The target is a DUF3421 domain-containing protein from Basidiobolus meristosporus CBS 931.73.

Target sequence: MDATKRISVPHPDLKWVPAAGGLIPEGAVQGGREKDGKPQYIARAEYRGGIHLGKAAPHLKGIAIGYDGKEITMPTYEVLCGDAMKVRWLKGEGGRIPQGWLILEGGSEADGKELFIAKTEFGSGEHIGKVGYHLGKGMCFTYDGKEKTTESYHILVHNDAPSL

Starting binder sequence: NDEEENARMYRELPRLVHKYAKSIDSDEYDAAFDELIEVLKKFMDFNKGKKDKKAEAYFNAIVRAIAGIEKEYEERRQ

A model of the two together, with the target as the first chain:
């Protein structure tokens, strides 16, 4: 895959805001929740040359991402912030990434293969993770200290509905 | 008053970053991190809604300094 070709597109009303220690910047987009209802926020961090998606929350004191079957935690990260009405969760099926939608910018592997923001319902909670064309088992997310996969997930795309 | 509190945080954050950096080989490492995050949270909350680009750039710089200290911490433990 040509590393210079990007499918995902940033949205002008959303930005990745640096944060640390579980701090959640103003305007953070909630992407998930724990079983007990505590909110989780869409976050990304550099890890081993890539930019990987996961979840941040005050009680996590950082970000949690999945990598190589493991849950990785880090104290610094970026949080997706902005107008949540400018994005929507679109259902993906069988690991298939939907055609005809603008996929919101997320992350990438070290070799440049794109990673997109995804969520799934699992264990009575909603969990944030990553999906990409190279990920043959579907979406990757963390649960109970481990990295898990699922073919039933939603991907974050631009919301093309007019505001007028 | 708000100007005094703001000025105090601008002075305190670099001191706490320095304290955190110096704690890398000590039992104070986690406590120094927590103290820095506590003040950084106050700085973030104080500037909420103000659209102050200098404060935003400063916050981002503190986060980068934290990331650098964490990288050095990990390297020493390889």
């Amino acid at each position: 895959m040509d590393a210079t070709k990007r499918i995902s597109v940033p949205h002008p009303d959303l930005k990745w805001v640096p944060a640390a220690g579980g701090l959640i910047p103003e305007g953070a987009v909630q992407g998930g929740r724990e079983k007990d209802g505590k909110p989780q926020y869409i976050a990304r961090a550099e890890y081993r040359g890539g930019i990987h998606l996961g979840k941040a929350a005050p009680h996590l004191k950082g970000i949690a991402i999945g990598y190589d079957g493991k849950e990785i935690t880090m104290p610094t990260y970026e949080v997706l912030c902005g107008d949540a009405m400018k994005v929507r969760w679109l259902k993906g099926e069988g690991g298939r990434i939907p055609q005809g939608w603008l996929i919101l910018e997320g992350g990438s592997e070290a070799d440049g293969k794109e990673l997109f923001i995804a969520k799934t319902e699992f264990g009575s909670g909603e969990h944030i993770g990553k999906v990409g064309y190279h990920l043959g088992k579907g979406m990757c997310f963390t649960y109970d200290g481990k990295e898990k996969t699922t073919e039933s997930y939603h991907i974050l795309v631009h919301n093309d509905a007019p505001s007028l | 008053n708000d100007e005094e509190e703001n000025a105090r945080m601008y002075r305190e954050l670099p001191r706490l970053v320095h304290k955190y950096a110096k704690s890398i080989d000590s039992d104070e490492y986690d406590a120094a991190f927590d103290e820095l995050i506590e003040v950084l949270k106050k700085f973030m909350d104080f500037n909420k809604g103000k659209k102050d680009k200098k404060a935003e750039a400063y916050f981002n710089a503190i986060v980068r300094a934290i990331a650098g200290i964490e990288k050095e911490y990990e390297e020493r433990r390889q």

All structures here are computed, and each effect comes from comparing predicted interfaces rather than from measurement.

What happens when the starting binder receives I37->Q in helix 2 and K48->H in the following loop?

Prediction: The pair strongly destabilizes the complex. I37 lay against the target's A20, G21 and L23, and K48 against its E26, but the mutant cannot be placed reliably. A polar amide may suit that nonpolar patch poorly, though either swap could be responsible. The starting design remains the current lead.

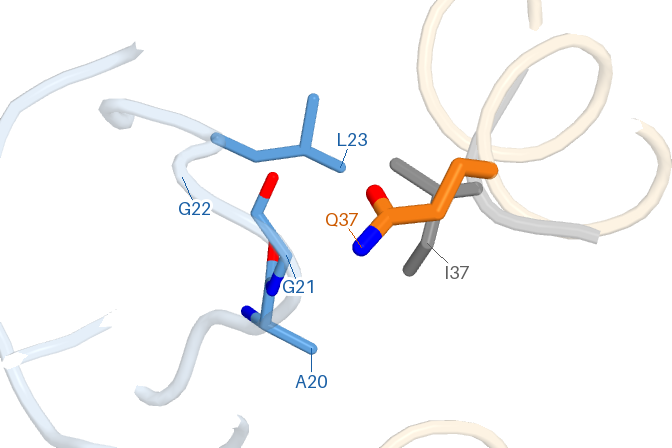
I37->Q overlaid on the earlier pose near target A20, G21 and L23, with the old side chain gray, the new one orange and target residues blue. Dashes in these pictures mark polar contacts in a single prediction; some don't hold up in repeat predictions, and the text doesn't count them.

How does the binder fare with I37->Y and L40->V in helix 2, plus V63->Q in helix 3?

Prediction: A large loss of stability is expected, and the swaps are dropped. The original side chains covered the target's P18 to G21 and L23, whereas the mutant has no dependable binding position. Changing size and polarity across so much hydrophobic surface plausibly spoils the fit.

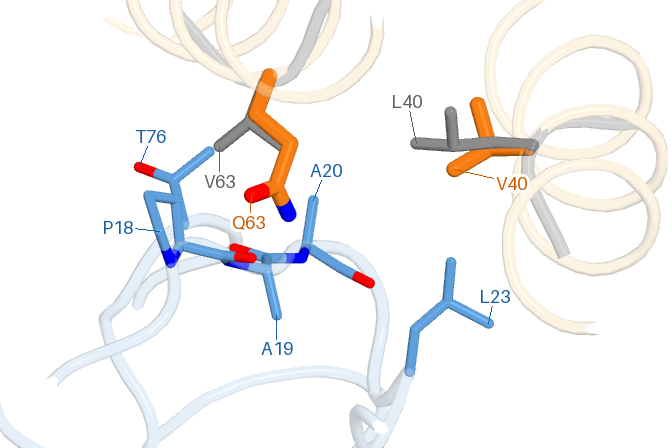
V63->Q and L40->V overlaid on the earlier pose, with target P18, A19, A20 and L23.

What follows from M44->R in helix 2 and N60->T in helix 3?

Prediction: Again the modelled complex is greatly destabilized, so neither is kept. M44 rested on the target's L23 and I24, and N60 on its P18. Arginine's charge may be unwelcome beside those aliphatic residues, but without a trustworthy mutant structure this is conjecture.

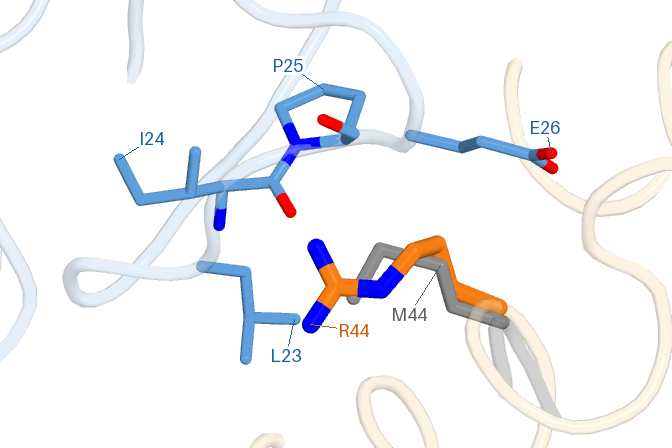
M44->R overlaid on the earlier pose, with target L23, I24, P25 and E26.

What do E56->L, F59->W and E70->M, all in helix 3, do together?

Prediction: They are predicted to destabilize the complex and are discarded. Where F59 only grazed the target, W59 hydrogen-bonds to the backbone of target P18 and meets A19 and L23. M70 extends its reach from target P75 to T76, and position 56 still just brushes target K15. However, binder M44 loses target I24 and binder I66 loses target T76, so the local gains may come at a cost elsewhere.

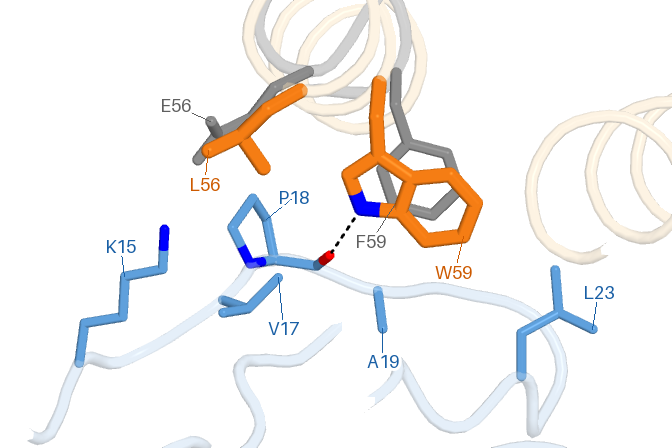
F59->W and E56->L beside target K15, P18, A19 and L23.

What about F59->L with I66->M, also in helix 3?

Prediction: Computed stability is essentially unchanged, and the current lead stays. L59 gives up a marginal contact, while M66 keeps target A20 but leaves T76. Binder E70 gains a hydrogen bond to that threonine as binder M44 loses target I24, changes that may roughly cancel.

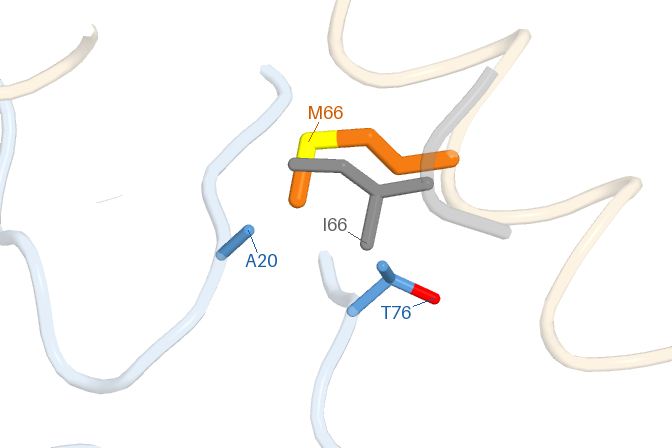
I66->M with target A20 and T76.

How does the complex respond to K48->Y in the loop and I66->N in helix 3?

Prediction: It is predicted to be severely destabilized, and both swaps are set aside. The mutant's placement is too uncertain to assign contacts. Tyrosine removes a positive charge beside target E26, and asparagine puts a short polar group where isoleucine covered target A20 and T76; either could matter.

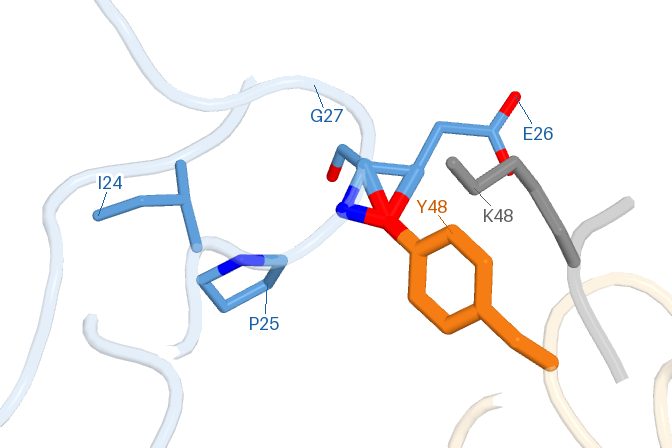
K48->Y with target I24, P25, E26 and G27.

What is the effect of I37->L in helix 2 with E56->W in helix 3?

Prediction: This mutant markedly destabilizes the modelled complex and goes no further. L37 touches the same target residues as isoleucine did, A20, G21 and L23. W56 loses only a faint contact with target K15, along with the charge that complemented it. The contacts do not explain so large a drop.

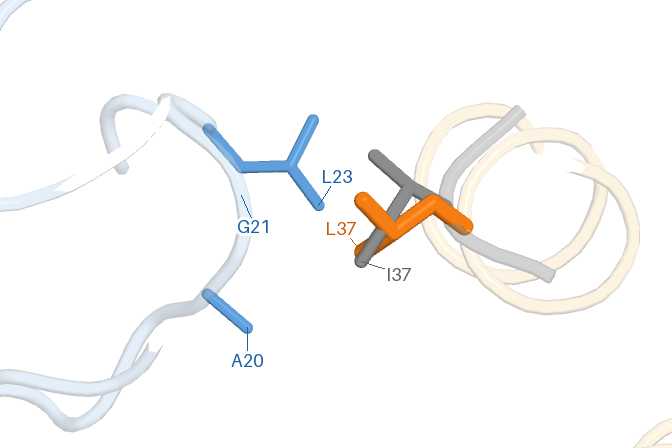
I37->L against target A20, G21 and L23.

What comes of P14->T and H18->N in helix 1?

Prediction: The complex is predicted to be stabilized, and this mutant becomes the current lead. Neither position consistently touches the target, before or after. Proline lacks the backbone NH used in helical hydrogen bonding, so replacing it might steady the binder's fold, although the two swaps were not tested separately.

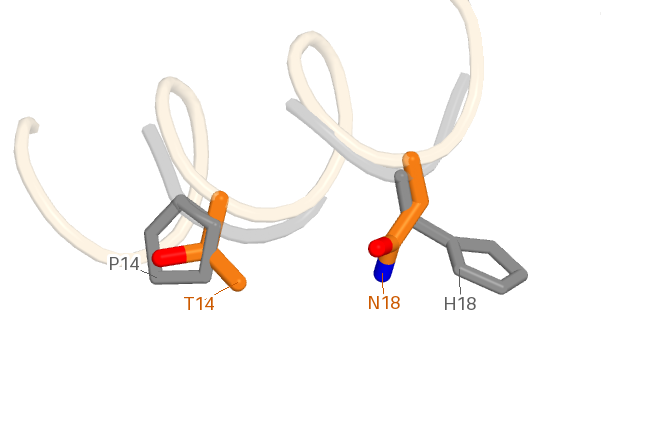
P14->T and H18->N, with no target residue near enough to draw.

How do V63->P and A67->T in helix 3 affect the current lead?

Prediction: They destabilize the computed complex and are not retained. P63 adds target A20 to valine's P18 and A19, and T67 hydrogen-bonds to target T76, which alanine simply touched. Binder F59 also gains target P25, and binder K71 forms a salt bridge with target E46. Yet binder M44 loses both L23 and I24 on the target, perhaps because a proline within the helix shifts the binder's seating.

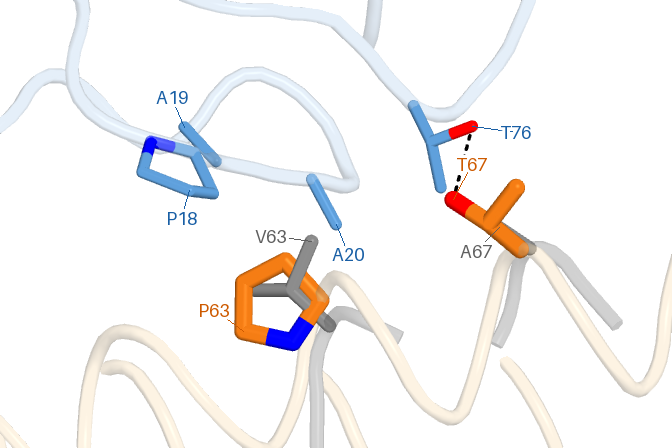
V63->P and A67->T near target P18, A19, A20 and T76.

What results from M44->Q in helix 2 and N60->A in helix 3?

Prediction: Together they are expected to stabilize the complex, and both enter the current lead. Q44 exchanges methionine's nonpolar contacts with target L23 and I24 for a hydrogen bond to the I24 backbone. A60 keeps target P18, and its small, helix-favoring side chain plausibly suits that ring. Binder F59 now reaches target L23, though binder K48 slips off target E26. The credit cannot be divided between the swaps.

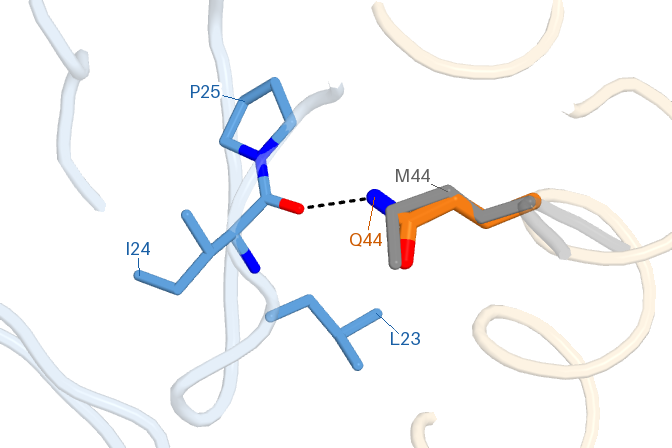
M44->Q beside target L23, I24 and P25.

What happens with F33->L in helix 2 and F59->Y in helix 3?

Prediction: Modelled stability falls, leaving the current lead in place. L33 keeps target P75 but loses G21, while Y59 still meets target L23. A flat ring may cover the glycine better than leucine does, though the added hydroxyl at 59 could also contribute.

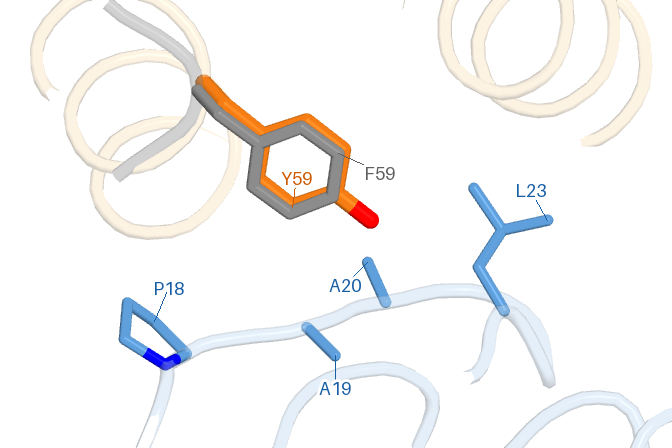
F59->Y with target P18, A19, A20 and L23.

How does the binder do with Y10->F in helix 1, plus Y58->R and I66->M in helix 3?

Prediction: The trio is predicted to stabilize the complex and is carried forward. Positions 10 and 58 make no lasting target contact in either form. Position 66 moves from target T76 to A20, and binder V63 does likewise. Binder E70 hydrogen-bonds to target T76 and binder K48 regains target E26, while binder I37 loses target L23. That hydrogen bond also appeared with the earlier I66->M, suggesting methionine makes room for it. That mutant was neutral, however, so M66 alone cannot claim the gain.

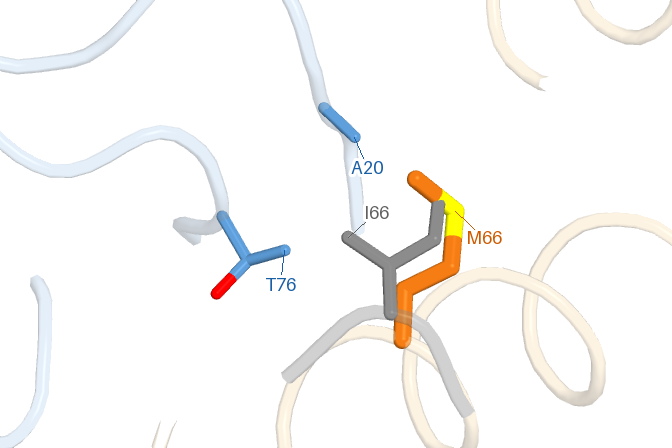
I66->M alongside target A20 and T76.

What do K41->M in helix 2 and F59->Y in helix 3 bring?

Prediction: The computed effect is destabilizing, so both are dropped. M41 touches target L23 as lysine did, but Y59 trades phenylalanine's contact with L23 for glancing ones across target P18, A19, A20 and L23. Binder E70 gains a hydrogen bond to the backbone of target T76. Both tyrosine mutants lose ground, hinting that the hydroxyl fits poorly, although each carries a second swap.

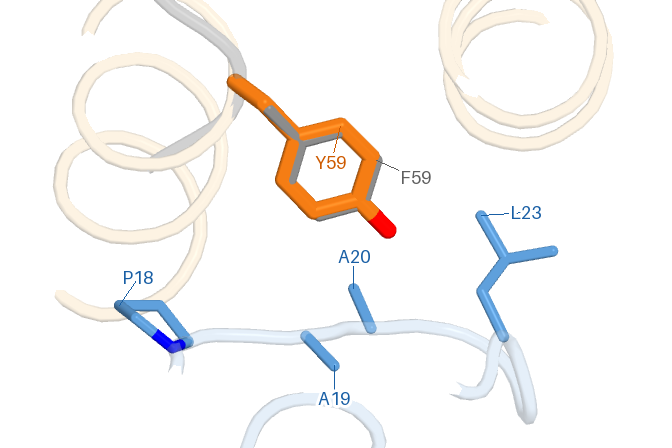
F59->Y near target P18, A19, A20 and L23.

What is the outcome of K48->Q in the loop and E70->S in helix 3?

Prediction: The complex is expected to be about as stable as before, and the current lead stands. Q48 only skims target E26, where lysine rested. The short S70 loses the hydrogen bond to target T76 and scarcely reaches P75. These interactions therefore seem dispensable here.

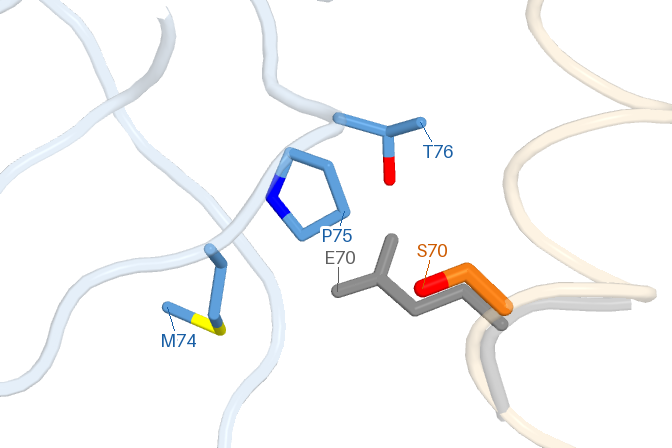
E70->S with target M74, P75 and T76.

How does L40->V in helix 2 combine with F59->L in helix 3?

Prediction: The combination is predicted to destabilize the complex sharply and is rejected. V40 still touches target L23, but L59 lets go of it. Binder I37 regains that leucine, while binder K48 loses target E26 and binder V63 loses target A20. Shrinking two side chains around L23 probably loosens the fit. F59->L was tolerated earlier, but with L40 intact and before F59 had settled against L23.

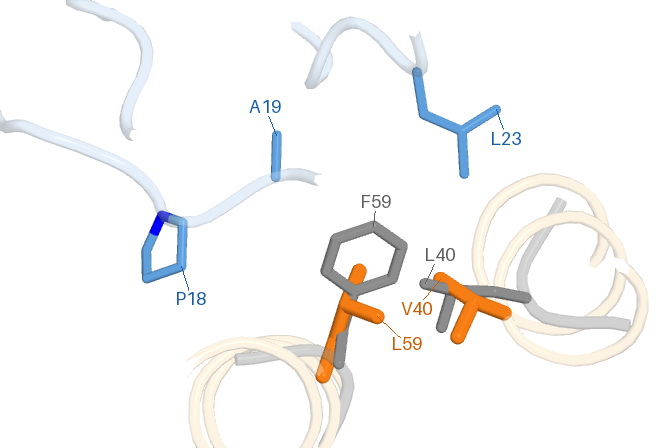
L40->V and F59->L around target P18, A19 and L23.

What follows from F33->M and N47->M in helix 2?

Prediction: Modelled stability hardly moves, and the swaps are not adopted. M33 keeps target P75 but loses G21, and M47 gives up a slight touch on target E26. Binder Q44 gains target L23, and binder V63 and M66 gain target T76, perhaps offsetting lost contacts with target A20 and E26 and the broken salt bridge from binder E56 to target K15. Losing G21 from position 33 is thus not always costly.

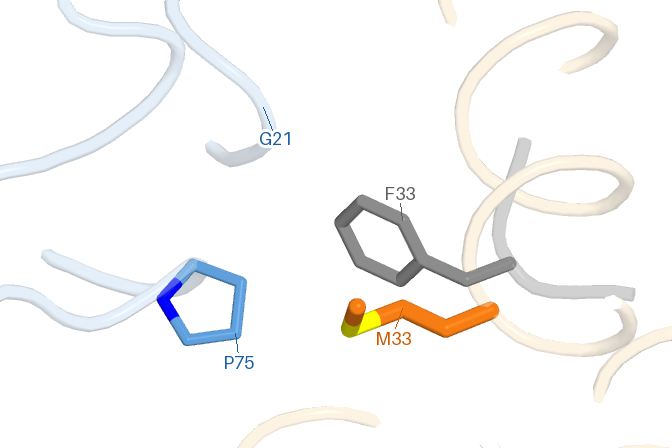
F33->M beside target G21 and P75.

The best design carries Y10->F, P14->T, H18->N, M44->Q, Y58->R, N60->A and I66->M, and is predicted to form a far more stable complex than the starting binder.

Final binder sequence: NDEEENARMFRELTRLVNKYAKSIDSDEYDAAFDELIEVLKKFQDFNKGKKDKKAEARFAAIVRAMAGIEKEYEERRQ

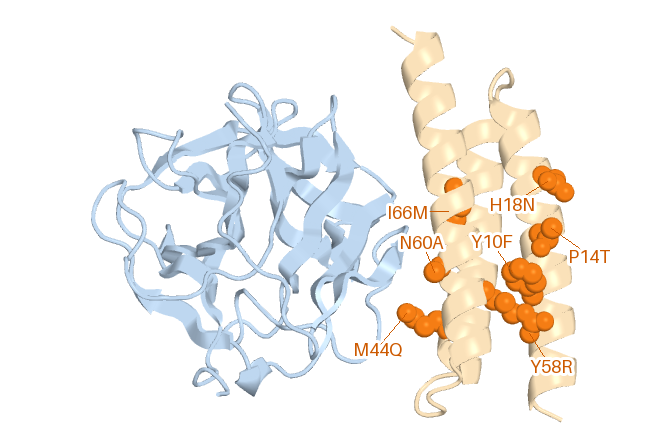
The whole final complex, with the target pale blue, the binder pale orange and side chains that differ from the start as orange spheres.

The predictions favor a binder that covers the target's largely nonpolar stretch from P18 to L23 with well-fitted hydrophobic side chains. Binder L40, F59 and K41 surround target L23, binder I37 covers target A20 and G21, and binder A60, V63 and M66 line target P18 to A20. Binder F33 meets target G21 and P75, with methionine apparently tolerated, and the small A67 rests on target T76.

Around this core, the favored design has a neutral amide at 44 bonding to the backbone of target I24, and the backbone of binder G49 bonding to target E26. Binder E56 and K71 form salt bridges with target K15 and E46, while the side chains at 48 and 70 appear more negotiable. Away from the interface, the predictions prefer helix 1 with T14 and N18.

They disfavor shrinking 40 and 59 together, tyrosine or tryptophan at 59, proline at 63, arginine at 44, and polar replacements at 37, 63 or 66. Even leucine at 37 fared badly alongside tryptophan at 56. Because every mutant combined swaps, these cautions are inferences about individual positions.